A nanobody against a DUF167 protein

The surface covered by this nanobody ran across several strands and an adjoining helix of a DUF167 domain-containing protein from the Parcubacteria group, and mixed charged side chains with aromatic and aliphatic ones. All structures were computed, and every change in binding reflects a prediction model's assessment of the interface, not a measurement.

Target sequence: MKEYRIKVLAEQKRESVERARDGRLLVSVNAKRVEGRANERARGLVAEFLSVPVCDVSIVRGHNLPTKTIRVRTA

Starting nanobody: QVQLVESGGGLVQAGDSLRLSCAASGRTSTIGAAGWFRQAPGKERERVASINFILDIIDYADSVKGRFTISRDNAKRTLYLQMNTLKPEDTAVYYCAAKDWRGRIYWGQGTQVTVSS

This is the structural model for those sequences.
Amino acid sequence: MKEYRIKVLAEQKRESVERARDGRLLVSVNAKRVEGRANERARGLVAEFLSVPVCDVSIVRGHNLPTKTIRVRTA
Amino acid sequence: QVQLVESGGGLVQAGDSLRLSCAASGRTSTIGAAGWFRQAPGKERERVASINFILDIIDYADSVKGRFTISRDNAKRTLYLQMNTLKPEDTAVYYCAAKDWRGRIYWGQGTQVTVSS
């Protein structure tokens, strides 16, 4: 299992996932800033970006912060 | 929004080495994984090697494991395939591919590799 930092930008007109130069994933979601909705959409986008099932991507720190730590289960 | 251009193909003898390059341009920050595929005449395109830039996972087809090495140079936005101990069965058009955050796959035009016995 590996951990990665992401930054989630809620309420964006366009969704995207990009690799930032500092090593974080920059995740733009259309979902409202209500933590649960933006977090769930961000998990989905990250899972697609990494080509892993969404159930293998969990937020382990920073649930209420824009910068979060995710844990990824790899086979 | 991503363009891929392969180079380095050619005609070589069995046992020779060859290095393929794939130059990427455009919005490459949205790319999380890339790889090399090949297609021989009359066959379906098959994966040769892939790399996940975030997970740092590299995977090879069994037929090339130990002979081919995928690598990249982030500063040059270039993906490489070092092909050693080439065999006639490695003859194919080799394609570079990149996958963006939506799962969309971008392909290069391909470069011909021909290995004579």
């Amino acid at each position: 299992m590996k951990e990665y930092r992401i930054k989630v930008l809620a309420e964006q007109k366009r969704e995207s996932v990009e690799r930032a130069r500092d090593g974080r994933l920059l995740v733009s979601v259309n979902a409202k800033r209500v933590e649960g909705r933006a977090n769930e959409r961000a998990r989905g986008l990250v899972a697609e970006f990494l080509s892993v099932p969404v159930c293998d991507v969990s937020i382990v720190r920073g649930h209420n912060l824009p910068t979060k730590t995710i844990r990824v289960r790899t086979a | 929004q991503v363009q891929l251009v392969e180079s380095g193909g050619g005609l070589v003898q069995a046992g020779d080495s060859l290095r393929l390059s794939c130059a990427a341009s455009g919005r490459t920050s949205t790319i999380g994984a890339a790889g090399w595929f090949r297609q021989a005449p009359g066959k379906e395109r098959e994966r040769v090697a892939s790399i996940n830039f975030i997970l740092d996972i590299i995977d090879y087809a069994d037929s090339v494991k130990g002979r081919f090495t995928i690598s990249r140079d982030n500063a040059k936005r270039t993906l490489y395939l070092q092909m050693n101990t080439l065999k006639p069965e490695d003859t194919a058009v080799y394609y570079c591919a990149a996958k963006d955050w939506r799962g969309r796959i971008y392909w290069g035009q391909g470069t011909q590799v021909t290995v004579s016995s």

Residues are numbered sequentially along each chain, not by an antibody scheme. In the starting complex, the binder's first loop, CDR1, lay along target E18 and R19. CDR2 reached target Y4 and L50, and CDR3 met the helix around target F49. Each variant was built on the current lead, the best design up to that point, and compared with it.

The first variant combined S29E in CDR1 with I54V in CDR2. Binder S29 had hydrogen-bonded to target E18 and paired backbones with R19, while binder I54 had rested against target Y4, R19, F49 and L50. What the pair produced was weaker predicted binding. The glutamate kept the backbone pairing but put a negative charge beside target E18, and the shorter valine lost target F49 and a backbone hydrogen bond to Y4. Either repulsion or poorer packing could have been responsible.

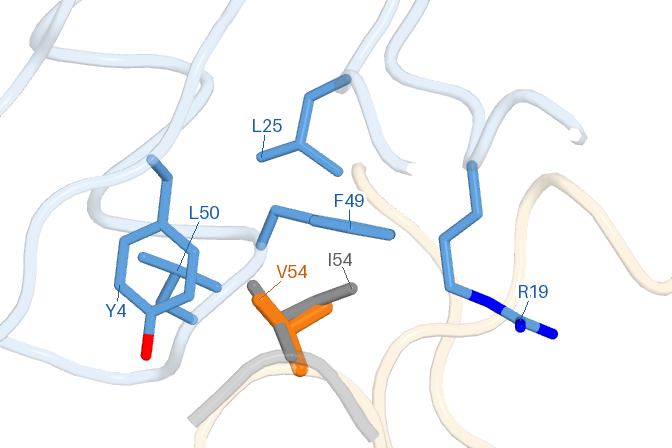
Binder I54V is shown with target Y4, R19, F49 and L50, the old side chain in gray, the new one in orange and target residues in blue. Throughout, dashed lines are the polar contacts of just the one model drawn; some don't hold up in repeat predictions, and the text doesn't count them.

T28S and G32V both altered CDR1, where T28 had made a backbone hydrogen bond to target R19 and binder G32 had just grazed target F49. Of the two designs, the current lead was by far the better predicted binder. The variant could not be placed reliably on the target. Glycine allows tight spacing and backbone angles that valine does not, a plausible cause, although neither mutation was tested alone.

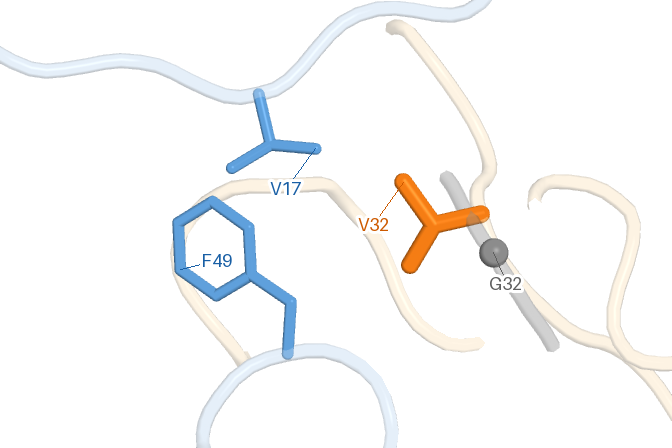
Binder G32V is shown with target V17 and F49.

T28Q changed the same threonine beside target R19, now together with W101M in CDR3. The tryptophan had spread across target E15, S16, V17, L45 and F49. In the prediction, this combination seemed to hurt binding badly, and no dependable bound arrangement emerged. A thin, flexible methionine may have been a poor substitute for the broad ring, but the glutamine could also have contributed.

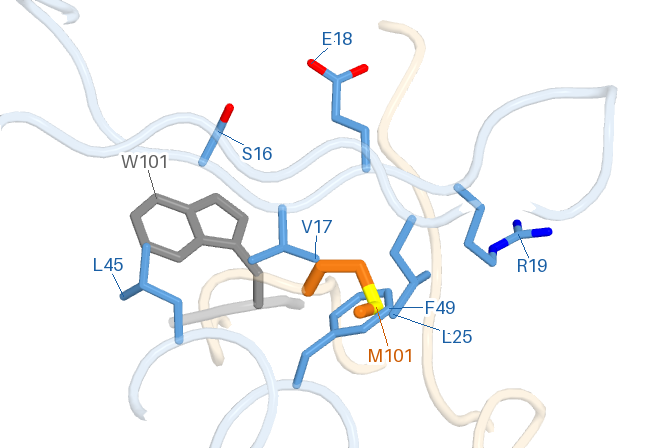
Binder W101M, overlaid on the earlier design's pose, is shown with target S16, V17, L45 and F49.

L55F enlarged a CDR2 residue that had touched target Y4, L50 and T74 and made a backbone hydrogen bond to K2. As modelled, it probably impaired binding. The phenylalanine reached further, to target V17, L25, V46 and F49, but the whole binder shifted. New hydrogen bonds formed elsewhere, while binder R27 lost its salt bridge to target E18, and binder T28 and S29 lost hydrogen bonds to target R19 and E18, respectively. Accommodating the ring apparently came at the expense of CDR1.

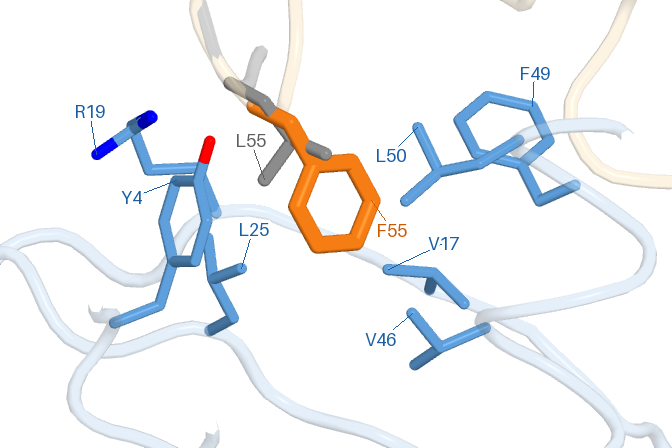
Binder L55F is shown with target Y4, V17, L25, F49 and L50, with the old binder overlaid on the new pose.

F53L and I54F changed neighbors in CDR2. Binder F53 had only brushed target R19, whereas binder I54 had sat among target Y4, R19, F49 and L50. Grafting both onto the current lead greatly improved its predicted grip, and this variant became the current lead. The leucine settled against target R19, and the new ring met target Y4, L25 and L50, although binder L55 lost target T74. Moving the aromatic group one position along probably filled this hydrophobic patch better, but the credit belonged to the pair.

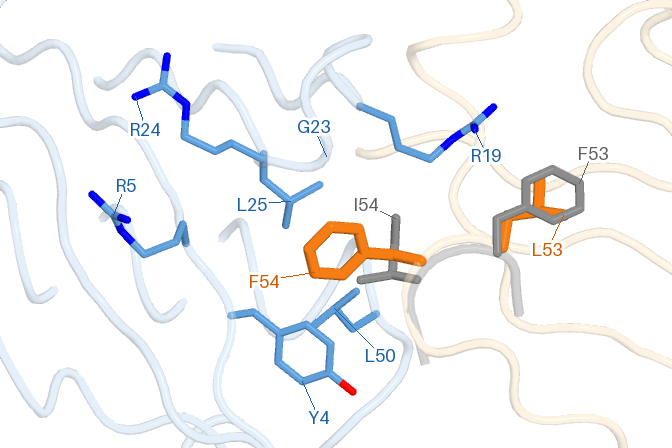
Binder F53L and I54F are shown with target Y4, R19, L25 and L50.

S29Y replaced the CDR1 serine that hydrogen-bonded to target E18. The computed verdict on binding was strongly unfavorable. Tyrosine preserved the backbone pairing with target R19 but merely leaned on E18, and binder T30 lost its own contact with that glutamate. Both serine and tyrosine carry a hydroxyl, but it seemed that only the short side chain held it in a useful place.

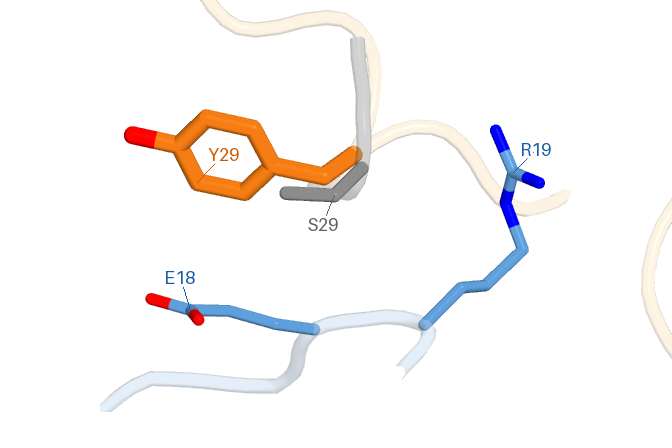
Binder S29Y is shown with target E18 and R19.

In CDR3, W101S replaced the ring stretching from target E15 to F49, and R102K changed an arginine that had skimmed target E48. Together they produced weaker predicted binding. The serine retained only target F49, and the lysine found no lasting partner. Loss of the tryptophan's broad covering surface was the likelier cause, though the two effects were not separated.

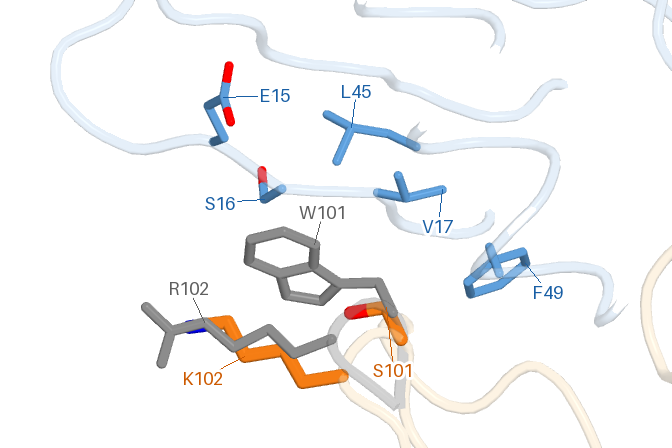
Binder W101S and R102K are shown with target E15, S16, V17, L45 and F49.

I57M altered a CDR2 residue resting on target T74. Between this variant and the current lead, neither was clearly the better predicted binder, so isoleucine stayed. Methionine touched the same threonine, suggesting that this contact did not demand an exact shape.

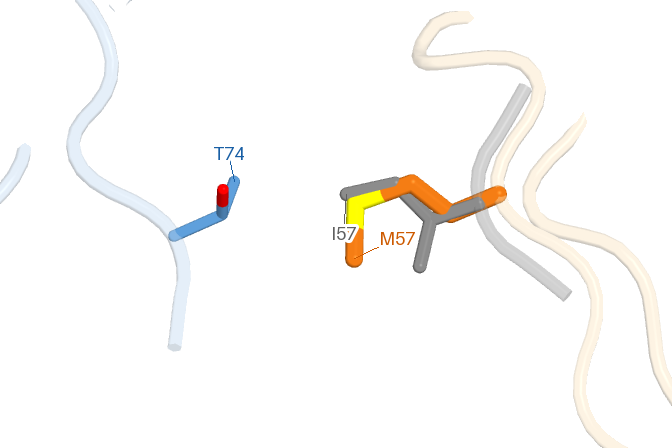
Binder I57M is shown with target T74.

L53D put a negative charge where the CDR2 leucine had lain against the positively charged target R19. The mutation seemed to hurt modelled binding, even though the aspartate formed a salt bridge with that arginine. Charged groups must shed water to pair up, and the bridge may not have repaid both that cost and the lost nonpolar contact.

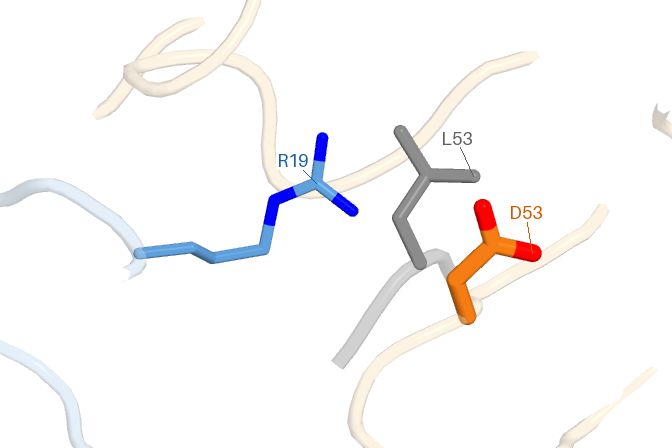
Binder L53D is shown with target R19.

L55T introduced a smaller, polar residue where the current lead's leucine contacted target Y4, L50 and V72. By the prediction, it probably impaired binding. Threonine kept only target Y4, and binder N52 lost its hydrogen bond to the backbone of target L50. Leucine's reach may therefore have both supplied packing and steadied the surrounding loop.

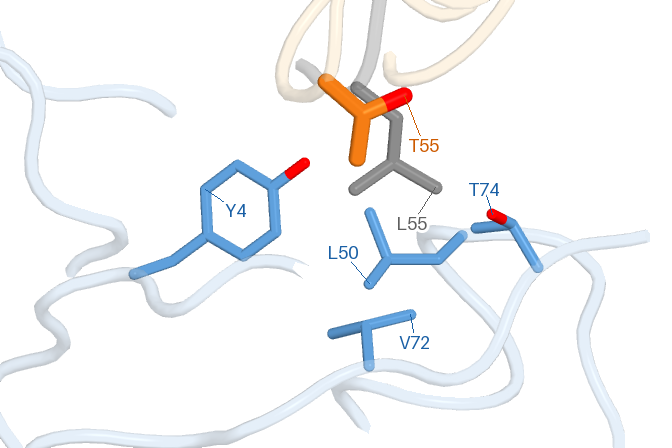
Binder L55T is shown with target Y4, L50, V72 and T74.

I31L moved a side-chain branch in CDR1, at a residue that made a backbone hydrogen bond to target R19. Adding it improved the predicted grip on the target, and it joined F53L and I54F in the current lead. Leucine made the same hydrogen bond, so the contacts did not explain the gain.

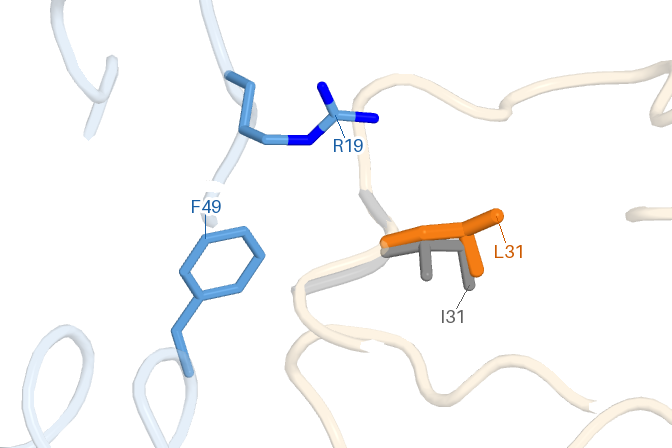
Binder I31L is shown with target R19 and F49.

K99R and I105T both lay in CDR3. The lysine had hydrogen-bonded to target S51, while the isoleucine had no consistent contact. The verdict on predicted binding was about neutral, and neither mutation was kept. Arginine retained target S51 and added a salt bridge to E48 and a hydrogen bond to its backbone, while the threonine remained unengaged. The extra polar contacts thus brought no evident net benefit.

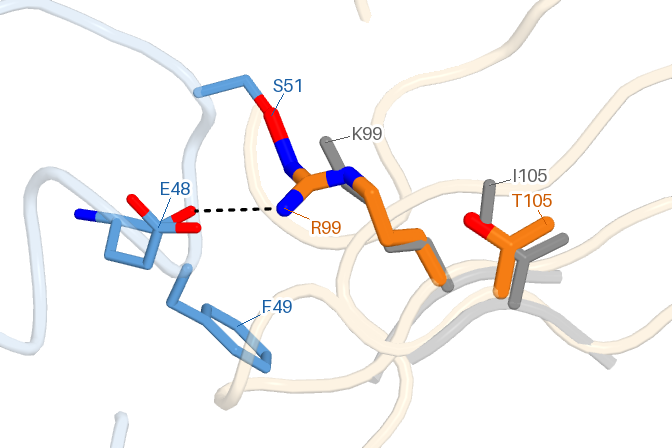
Binder K99R and I105T are shown with target E48, F49 and S51.

G32T gave a side chain to the CDR1 glycine near target F49, and F54W enlarged the CDR2 ring that by now touched target Y4, R19, R24, L25 and L50. The better predicted binder was the current lead, by a wide margin. The variant had no trustworthy docked structure. Crowding at either site was possible, and threonine branches close to the backbone, like the valine tried earlier at binder position 32.

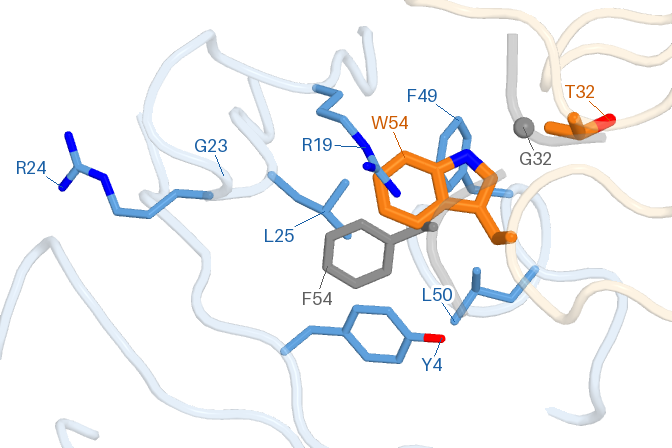
Binder F54W and G32T are shown with target Y4, R19, L25, F49 and L50.

S29I removed the CDR1 hydroxyl bonded to target E18, while I57T shortened the CDR2 side chain on target T74. The pair appeared to damage computed binding severely, leaving the binder's placement uncertain. Isoleucine cannot make serine's side-chain hydrogen bond, an explanation consistent with S29Y, though a cost from I57T could not be excluded.

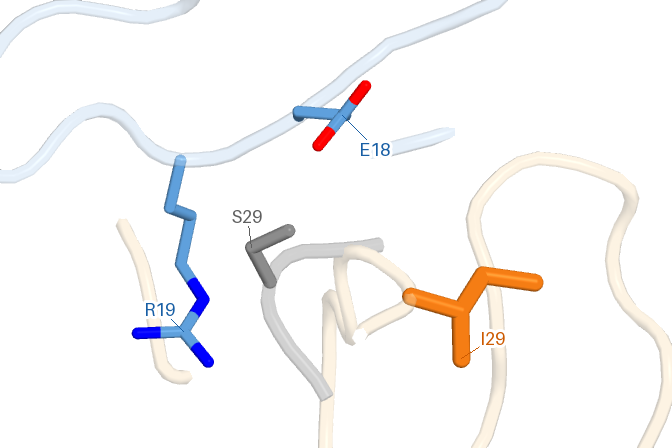
Binder S29I, overlaid on the earlier design's pose, is shown with target E18 and R19.

F54W was also paired with L55V. Both old residues had touched target Y4 and L50, with the phenylalanine extending to R19, R24 and L25 and the leucine to V72. The combination probably impaired binding, according to the model. Tryptophan added target I6 and I70 and a hydrogen bond to the G23 backbone, but gave up R24. Valine lost target V72, and binder N52 again lost its bond to target L50. The resemblance to L55T suggested that shortening the leucine mattered, leaving tryptophan's own effect unresolved.

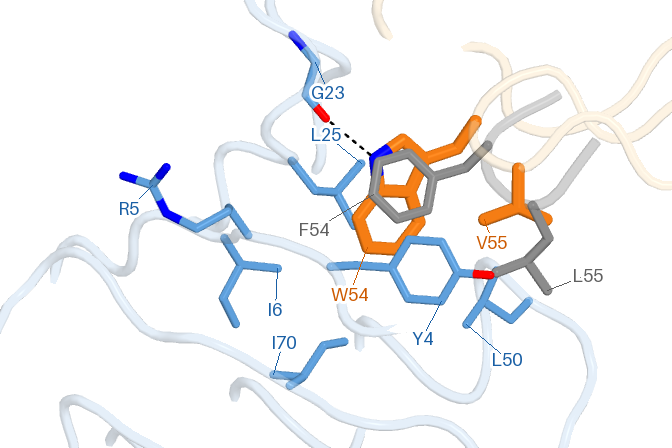
Binder F54W and L55V are shown with target Y4, I6, G23, L25, L50 and I70.

G32I and L55I placed isoleucines at the glycine bordering target F49 and the leucine contacting target Y4, L50 and V72. Grafting them onto the current lead greatly loosened its predicted grip, and no convincing complex was obtained. Every variant that replaced binder G32 behaved this way, pointing to a need for space or backbone freedom there, although each carried a second mutation.

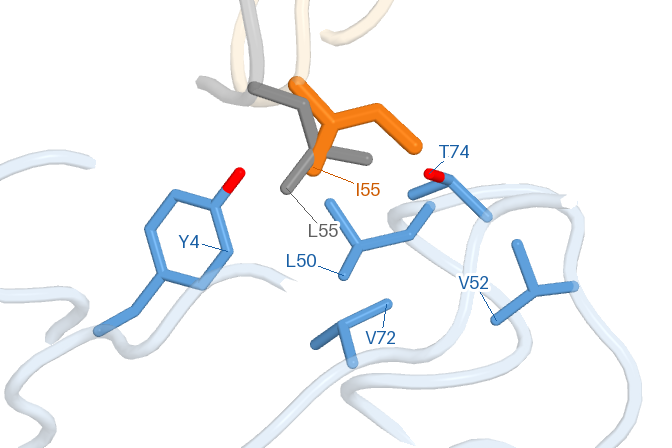
Binder L55I is shown with target Y4, L50, V72 and T74.

S29F and T30D changed two CDR1 residues facing target E18, which the serine had hydrogen-bonded to and the threonine had rested against. What they produced was much weaker predicted binding, with no reliable position for the binder. A bulky ring in place of the hydroxyl and an acid beside the target's glutamate could each have disrupted this stretch.

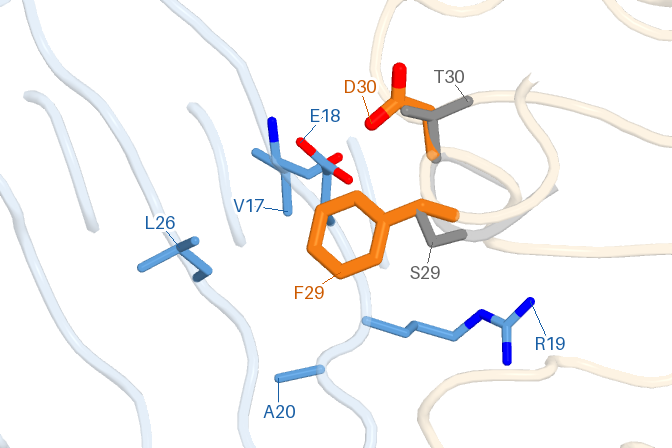
Binder S29F and T30D, overlaid on the earlier design's pose, are shown with target V17, E18, R19 and A20.

The best design overall carried I31L, F53L and I54F. It was predicted to bind far better than the starting nanobody, with a confidently modelled interface.

Final nanobody: QVQLVESGGGLVQAGDSLRLSCAASGRTSTLGAAGWFRQAPGKERERVASINLFLDIIDYADSVKGRFTISRDNAKRTLYLQMNTLKPEDTAVYYCAAKDWRGRIYWGQGTQVTVSS

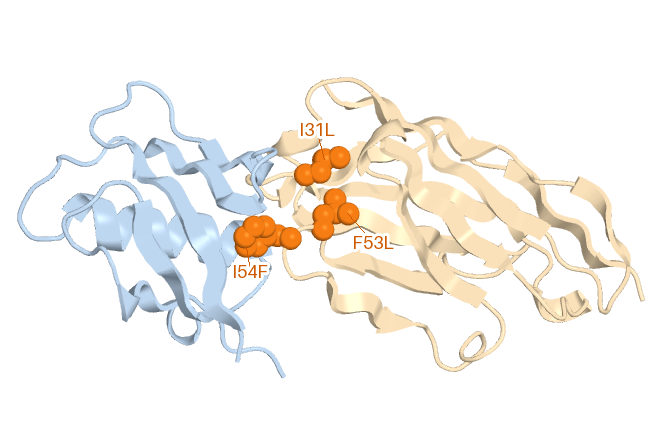
The final complex is shown with the target in pale blue, the binder in pale orange and the side chains that differ from the start as orange spheres.

Against target E18 and R19, the predictions favored a precisely fitted CDR1, with a salt bridge from binder R27, a small hydrogen-bonding serine at 29, and backbone hydrogen bonds at 28, 29 and 31. Leucine was preferred to isoleucine at 31, and glycine was the safest choice at 32. On the hydrophobic patch around target Y4, L25 and L50, they favored binder F54 and L55, with binder L53 alongside on target R19 and binder N52 bonded to the target backbone. In CDR3, they supported keeping the broad W101 over target V17, L45 and F49, while binder positions 57, 99 and 105 tolerated the substitutions tried.

The predictions argued against bulky or acidic residues facing target E18, an acid at binder position 53, branched side chains at 32, a smaller residue at 101, and either enlarging or shortening L55. Added salt bridges and wider contacts were not enough in themselves, and the favored designs fitted the hydrophobic patch while leaving the CDR1 hydrogen bonds in place.